The target is a bacterial serine O-acetyltransferase, an enzyme of cysteine biosynthesis, and the chain used may be just one domain of it.

Target sequence: MGKNTVFSHKGLGVVIGHDTIIGDNCKILHNVTIGGRAGIRANPIIGDNVLIGAGAILLGDIIIGNNVKIGAGSVVVKDIPNNQVVVGNPAKPIKK

The starting antibody Fv: VH: EVQLVQSGAEVKKPGESLRISCKGSGYIDDINIYEWVRQMPGKGLEWMGDILLTTSETNYSPSFQGHVTISADKSISTAYLQWSSLKASDTAMYYCARLDFINNELYSYWGQGTLVTVSS VL: DIVMTQTPLSLPVTPGEPASISCKSSQSLLDDDSGDDLLTWYLQKPGQSPQLLIYWESTRVSGVPDRFSGSGSGTDFTLKISRVEAEDVGVYYCQNNYSIPLTFGQGTKLEIK

Here is the predicted structure of the unmutated complex.
Amino acid sequence: MGKNTVFSHKGLGVVIGHDTIIGDNCKILHNVTIGGRAGIRANPIIGDNVLIGAGAILLGDIIIGNNVKIGAGSVVVKDIPNNQVVVGNPAKPIKK
Amino acid sequence: EVQLVQSGAEVKKPGESLRISCKGSGYIDDINIYEWVRQMPGKGLEWMGDILLTTSETNYSPSFQGHVTISADKSISTAYLQWSSLKASDTAMYYCARLDFINNELYSYWGQGTLVTVSS
Amino acid sequence: DIVMTQTPLSLPVTPGEPASISCKSSQSLLDDDSGDDLLTWYLQKPGQSPQLLIYWESTRVSGVPDRFSGSGSGTDFTLKISRVEAEDVGVYYCQNNYSIPLTFGQGTKLEIK
Repeated sequence: MGKNTVFSHKGLGVVIGHDTIIGDNCKILHNVTIGGRAGIRANPIIGDNVLIGAGAILLGDIIIGNNVKIGAGSVVVKDIPNNQVVVGNPAKPIKK
Repeated sequence: EVQLVQSGAEVKKPGESLRISCKGSGYIDDINIYEWVRQMPGKGLEWMGDILLTTSETNYSPSFQGHVTISADKSISTAYLQWSSLKASDTAMYYCARLDFINNELYSYWGQGTLVTVSS
Repeated sequence: DIVMTQTPLSLPVTPGEPASISCKSSQSLLDDDSGDDLLTWYLQKPGQSPQLLIYWESTRVSGVPDRFSGSGSGTDFTLKISRVEAEDVGVYYCQNNYSIPLTFGQGTKLEIK
């Protein structure tokens, strides 16, 4: 867990796999899931200054770049380059 | 229903300061990116910049960098656009906008606009 | 900065006829990772705030009639209205969502002749 990374609503409903790496200055909203599914391990790597919207799901061995914003309820199953705003299932950039 | 309500029309003189506001409604603990767009009289739309309410992180168009300040007060769901010294060329309609992603669909909300008139 | 060039700037149309608006960008708007073009279309009806019509180049916003369609890729984009109605009058803008500044085209004024 990086420096100054915070959980909104005291991490209510947040589930993070223990192989997850999260950088500095991130904000993770409630009901976010990061990692694998039950019985399946993953090693997600989250960069710095990432905002993860409420109910977002980040699955698999994915790399999230720096300064990424992930919209609420988005499903991220691919790497996201730096400086993107992504939304949807599957998550796709709406603007850069 | 999401509404963006902007502050009222302004009549100013060159050199004066001004702050206009855009107050949003609805759930705001998500990605709340508020954008500011200028429309000079009889002209097209110009992207000025944006702010993420949750972190106060800003982006500026180079054309407006250093001339305007974009800020927010998250506690009242409000974004601001501010000039420290207005020019006559700042006479325009100013819109704020927000994109929401709800139920796997994208929604765009725009304020009603704030008319700023700068003349001696 | 990405320059967005719209043609025509003025588009008089007979009701019930099709309309076509071109938008060209000075750089590709294609996001290689997603395969989507980051191009949006807006309509500003007279006296109103802009409204979003299309995002990701061809995806209509809910509630936008299917007579509106977006097409194109890379640097060349087109908005088509298959049968123009009176309520379609206004100024149409394309916008780059690929890189800051998120520039707009000059606008195309659609009017009934």

The site spanned strands bearing K27, L51, K69, V85 and V87, the loops around G71 and G88, and the C-terminal stretch from K92 to K96. Antibody residues are marked VH or VL and numbered sequentially along each chain; unmarked residues are the target's. All structures and binding effects described here were computed, not measured.

## VH F101L

VH F101, in CDR-H3, rested against V87 and G88. It seems that F101L, placed in the starting design, was unfavorable to predicted binding, and it was dropped. No reliable pose emerged, so one can only infer that leucine covered this patch less well than an aromatic ring.

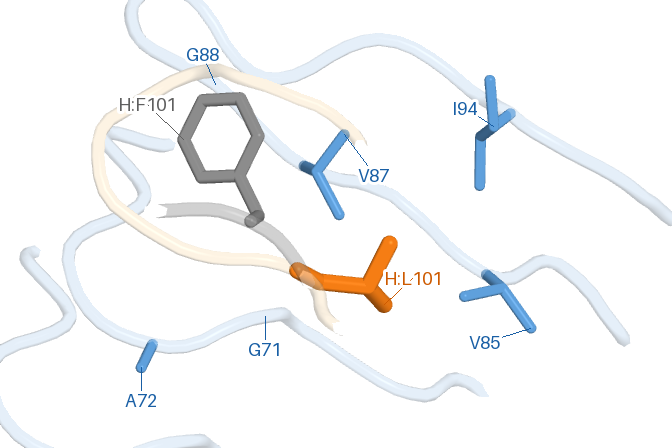
VH F101L overlaid on the earlier pose near V87 and G88, with the old side chain gray, the new one orange and target residues blue. The close-ups each come from a single predicted structure, whose polar contacts are dashed; the text follows the consensus of the predictions, so the two can differ.

## VH T55L/E57D

In CDR-H2, VH T55 had no consistent target contact, while VH E57 formed a salt bridge with K69. Introducing T55L/E57D gave tighter predicted binding, and this variant became the running best. The shorter aspartate kept the bridge, and the leucine brushed N25, K27, N49, V50 and L51. Added nonpolar coverage or a less flexible bridge may have helped, but the two were not separated.

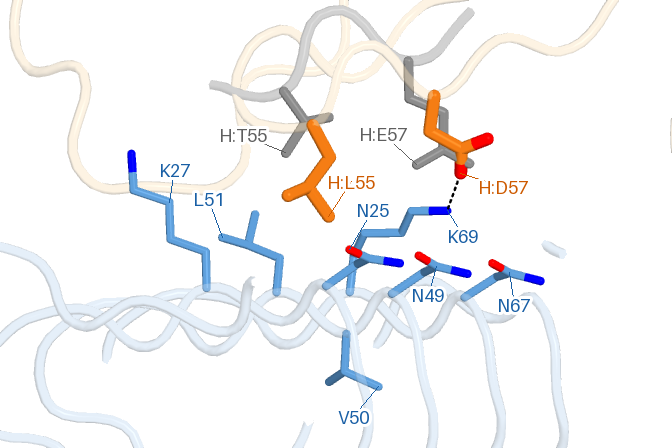
VH T55L/E57D with N49, V50, L51 and K69.

## VH T54D

VH T54 only grazed K27 and L51. Applied to the running best, T54D favored binding in the model and was kept. The aspartate lay against K27 and formed a salt bridge with it. Pairing with this lysine probably outweighed the loss of a hydrogen bond between VH Y27 and H30.

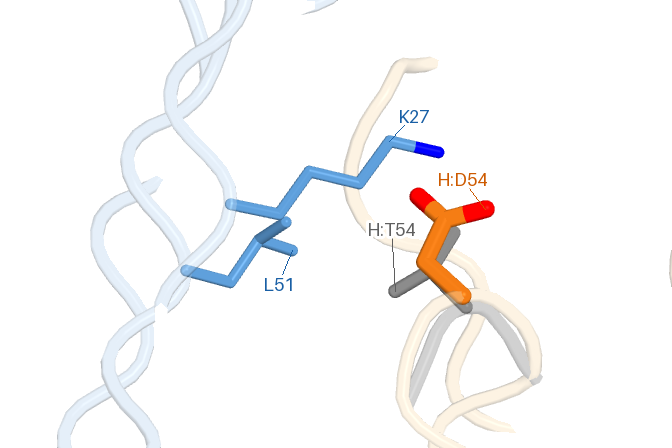
VH T54D with K27 and L51.

## VH F101Y and VL I100L

VH F101 lay on V87 and G88, and VL I100, in CDR-L3, made glancing contact with K96. Together, F101Y and I100L seemed inconsequential for predicted binding and were not kept. Both new residues reproduced the old contacts, and VH D29 gained packing on L29. The ring was preserved, and its added hydroxyl apparently found no useful partner.

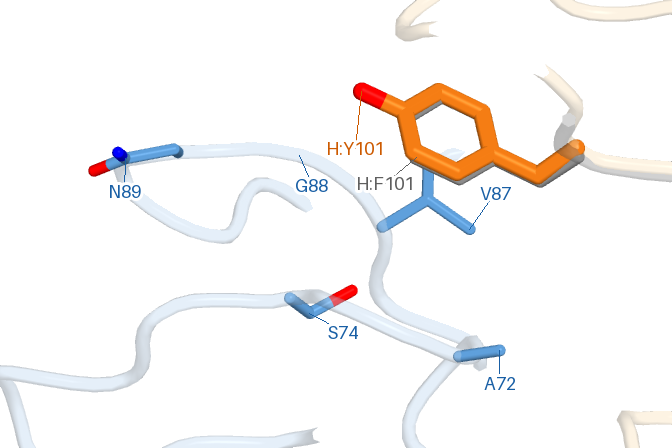
VH F101Y with V87, G88 and N89.

## VL D33S

VL D33, in CDR-L1, sat at the fringe, just reaching K78. With D33S, computed binding held steady, and the running best stood. Serine grazed K78 too, suggesting that the charge had contributed little. Elsewhere, VH I33 lost contact with V85 and VL L102 with K95, at no evident cost.

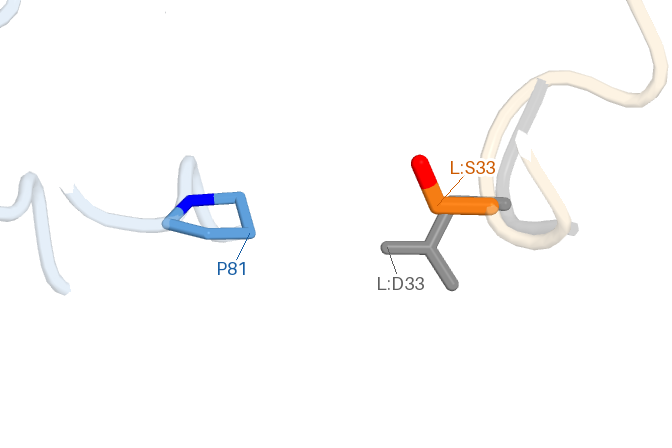
VL D33S with P81.

## VH D54I and VL S34K

VH D54 held the salt bridge to K27, and VL S34 leaned on K92. Applied to the running best, D54I with S34K strongly disfavored predicted binding, and both were discarded. The model found no dependable pose. Removing an acid from one lysine and placing a positive charge beside another could each have hurt.

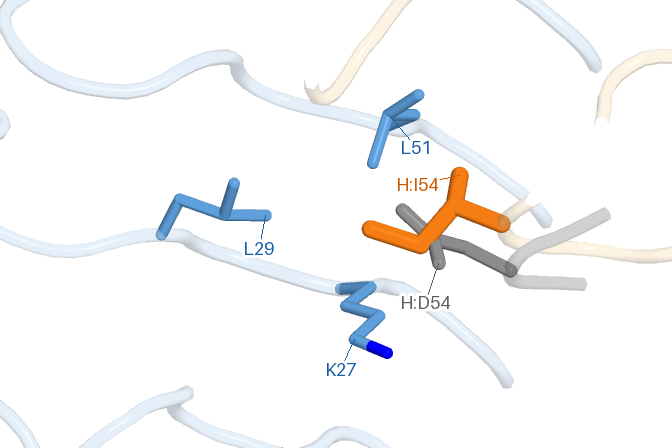
VH D54I with K27, L29 and L51.

## VL D31G/S99A

VL D31 packed against P93 and K96 and bridged to the latter, which VL S99 only skimmed. D31G/S99A appeared unfavorable to modelled binding and was dropped. Glycine made no lasting contact, while alanine still skimmed K96. VL L38 came away from K96 and VL L102 from K95, though VH D29 gained a hydrogen bond to H30. The missing salt bridge was the likeliest cause, but it was not tested alone.

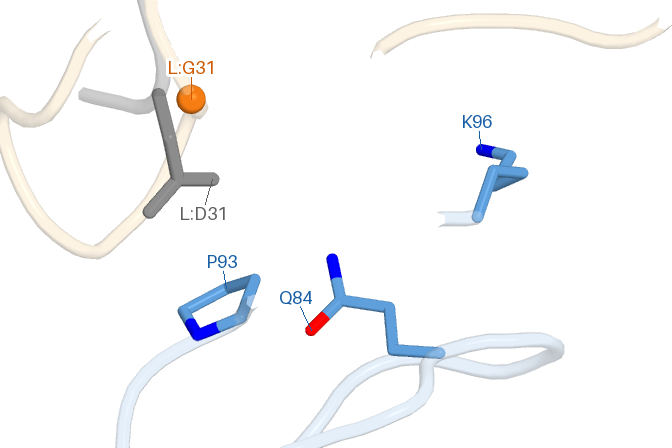
VL D31G with Q84, P93 and K96.

## VH I31V and VL S34I

VH I31, in CDR-H1, covered K69, I70 and G71, and VL S34 touched K92. Introducing I31V and S34I gave much looser predicted binding, so neither was kept. The valine packed on L51 instead. The isoleucine met K92 and P93, while VL D31 lost its packing on K96 and VL L102 on K95. Valine may have been too short, or isoleucine may have crowded its loop.

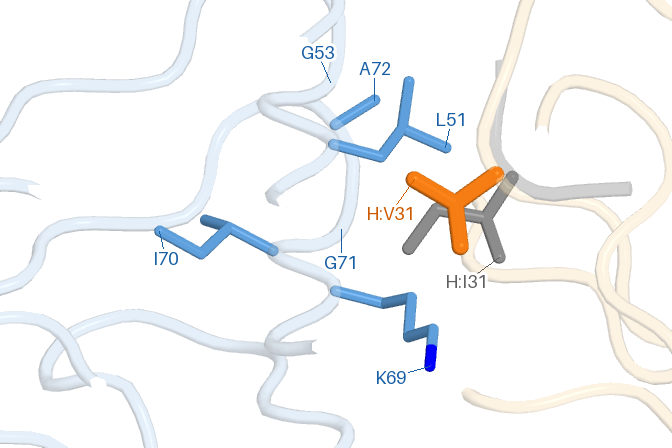
VH I31V with L51, K69, I70 and G71.

## VL N97L

VL N97 lay against K95 and made a backbone-to-backbone hydrogen bond with K96. In the running best, N97L was binding-neutral by prediction and was not adopted. Leucine retained both interactions, as fits a hydrogen bond that needs no particular side chain. The contacts of VH I33 with V85 and VL L102 with K95 again disappeared.

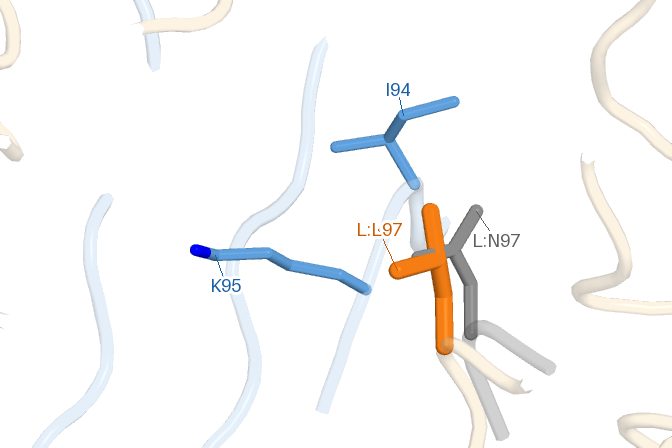
VL N97L with I94 and K95.

## VH I33Q

VH I33 made a nonpolar contact with V85. It seems that I33Q was unfavorable to predicted binding, and isoleucine stayed. Glutamine hydrogen-bonded to K95 instead, while VH I31 lost I70 and VL L102 lost K95. Since the V85 contact had vanished harmlessly before, the cost may have come from putting a polar amide in a nonpolar spot.

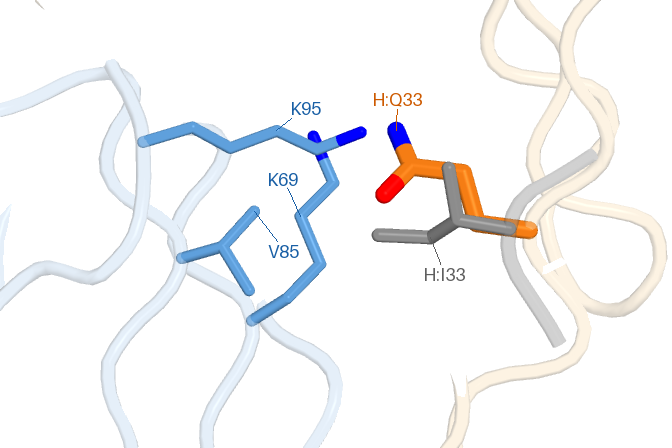
VH I33Q with K69, V85 and K95.

## VH F101W

VH F101 still sat on V87 and G88. Introducing F101W gave tighter computed binding and a new running best. Tryptophan kept those contacts and extended to G71; VH I31 gave up I70 and G71, and VH D29 gained L29. Glycines leave backbone exposed for a flat ring to lie on, which could explain why leucine fell short, tyrosine appeared to match phenylalanine, and the broad indole did best.

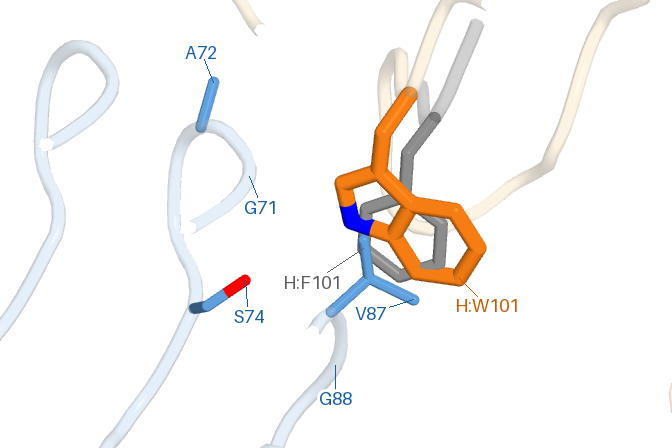
VH F101W with G71, V87 and G88.

## VH D30G/I31L

VH D30 packed on A72 and hydrogen-bonded to its backbone, while VH I31 now touched L51 and K69. Applied to the running best, D30G/I31L favored predicted binding and was carried forward. Glycine only brushed L29, L51, G53 and A72, but leucine settled on K69, G71 and V85. Glycine's flexibility may have let the leucine seat itself, repaying the lost hydrogen bond, though neither mutation was tried alone.

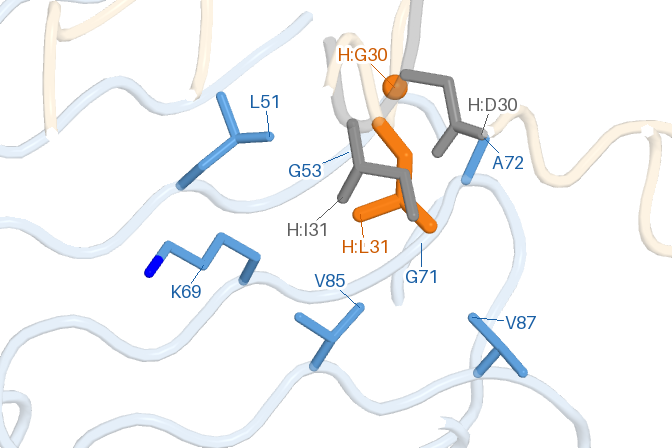
VH D30G/I31L with K69, G71, A72 and V85.

## VH D54V/L55S

VH D54 bridged to K27 and packed on it and L51; VH L55 lay on N49 and L51. D54V/L55S appeared unfavorable to modelled binding and was rejected. Valine barely reached L51, and serine made no stable contact. The result fitted the earlier benefit of an acid beside K27, although the lost leucine packing could also have mattered.

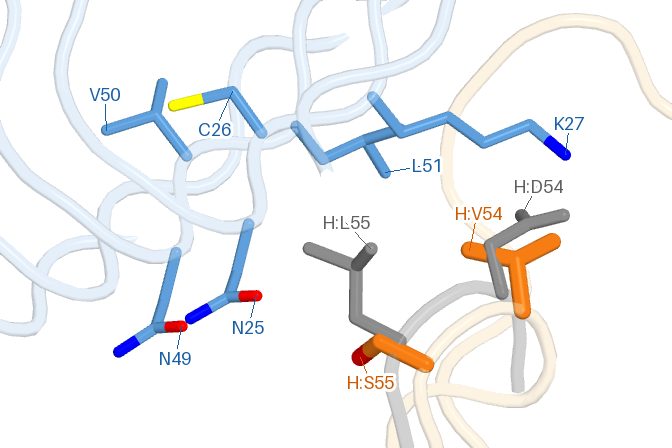
VH D54V/L55S with K27, N49 and L51.

## VL I100Q

VL I100 had only its light touch on K96. With I100Q, predicted binding stayed level, and the running best was unchanged. Glutamine grazed K96 just as isoleucine and leucine had, suggesting that this position was too peripheral for polarity to matter.

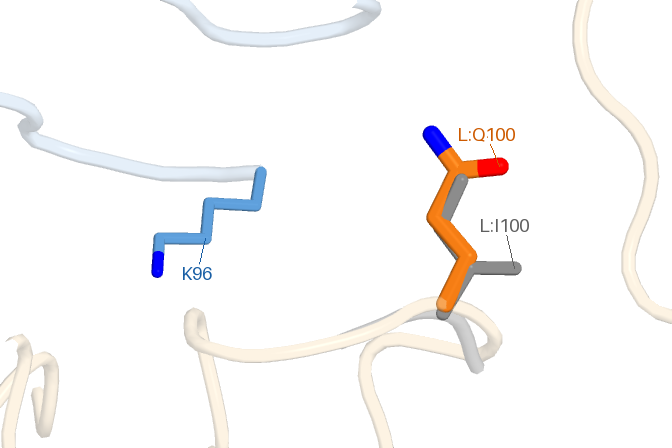
VL I100Q with K96.

## VL D33F

VL D33 remained in marginal contact with K78. Applied to the running best, D33F disfavored computed binding and was dropped. Phenylalanine likewise only grazed K78, so the contacts did not explain the decline. As serine was tolerated, an exposed hydrophobic ring seems a likelier problem than the lost charge.

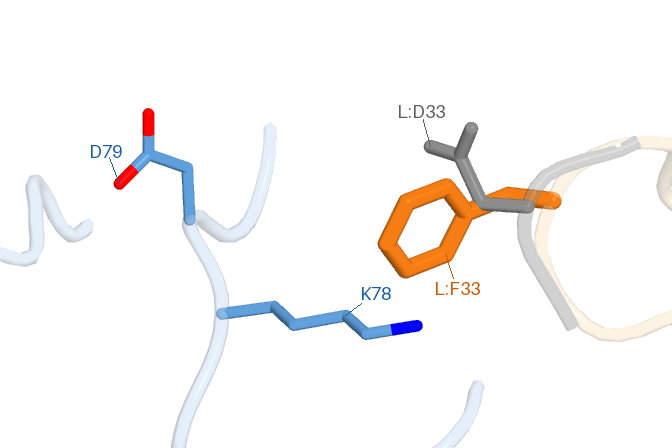
VL D33F with K78 and D79.

## VH L52D/D100L

VH L52 packed on L51 and K69, while VH D100 had no regular target contact. L52D/D100L seemed favorable to predicted binding and was kept. The new aspartate lay against K69 and formed a salt bridge, joining VH D57 at that lysine, while VH I33 left V85. The bridge is a plausible cause, but VH L100, though it made no steady contact, may have acted indirectly.

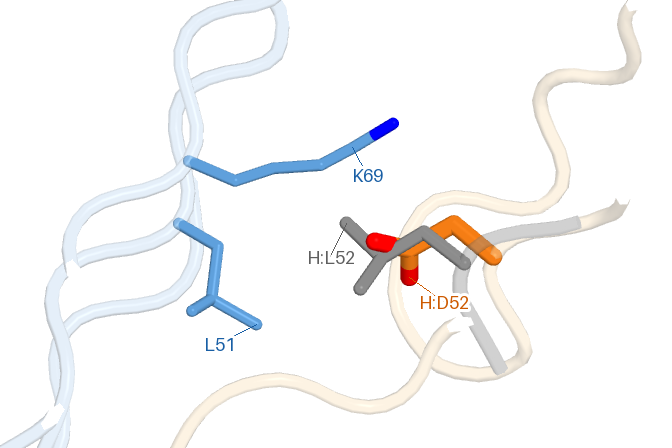
VH L52D with L51 and K69.

## The final design

That last variant was the best overall, with a confidently modelled interface and far better predicted binding than the start. It carried VH D30G/I31L/L52D/T54D/T55L/E57D/D100L/F101W and an unchanged VL.

Final sequences: VH: EVQLVQSGAEVKKPGESLRISCKGSGYIDGLNIYEWVRQMPGKGLEWMGDIDLDLSDTNYSPSFQGHVTISADKSISTAYLQWSSLKASDTAMYYCARLLWINNELYSYWGQGTLVTVSS VL: DIVMTQTPLSLPVTPGEPASISCKSSQSLLDDDSGDDLLTWYLQKPGQSPQLLIYWESTRVSGVPDRFSGSGSGTDFTLKISRVEAEDVGVYYCQNNYSIPLTFGQGTKLEIK

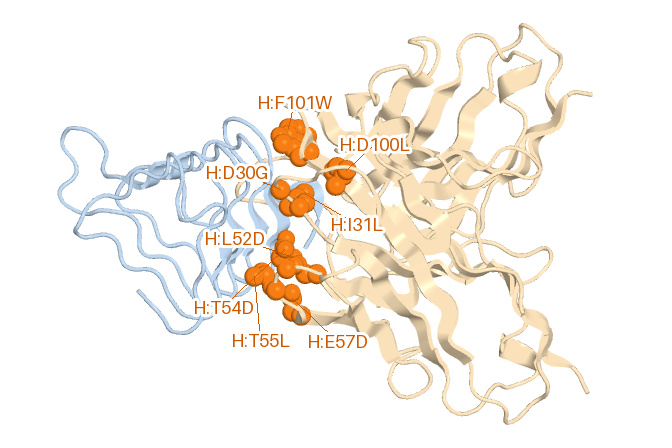
The final complex, with the target pale blue, the binder pale orange and the mutated side chains as orange spheres.

## What this target wants

The predictions favored acids facing the target's lysines: VH D54 at K27, VH D52 and D57 at K69, and VL D31 at K96. VH E35 and D50 at K95, and VL D36 at K92, completed the pattern but were never varied.

Between these charges, they favored nonpolar packing: a broad aromatic at VH 101 over G71, V87 and G88, leucine at VH 31 alongside glycine at VH 30, leucine at VH 55 by L51, and isoleucine at VH 33. VL W56, also untested, covered V87 and K92 to I94. Only T54D and F101W improved predicted binding as single mutations.

The predictions argued against removing the acids at VH 54 or VL 31, a smaller aliphatic residue at VH 101, glutamine at VH 33 and phenylalanine at VL 33. Both variants that enlarged VL S34 fared very badly, though each carried another mutation. VL 97 and VL 100 tolerated the changes tried but offered no predicted gain.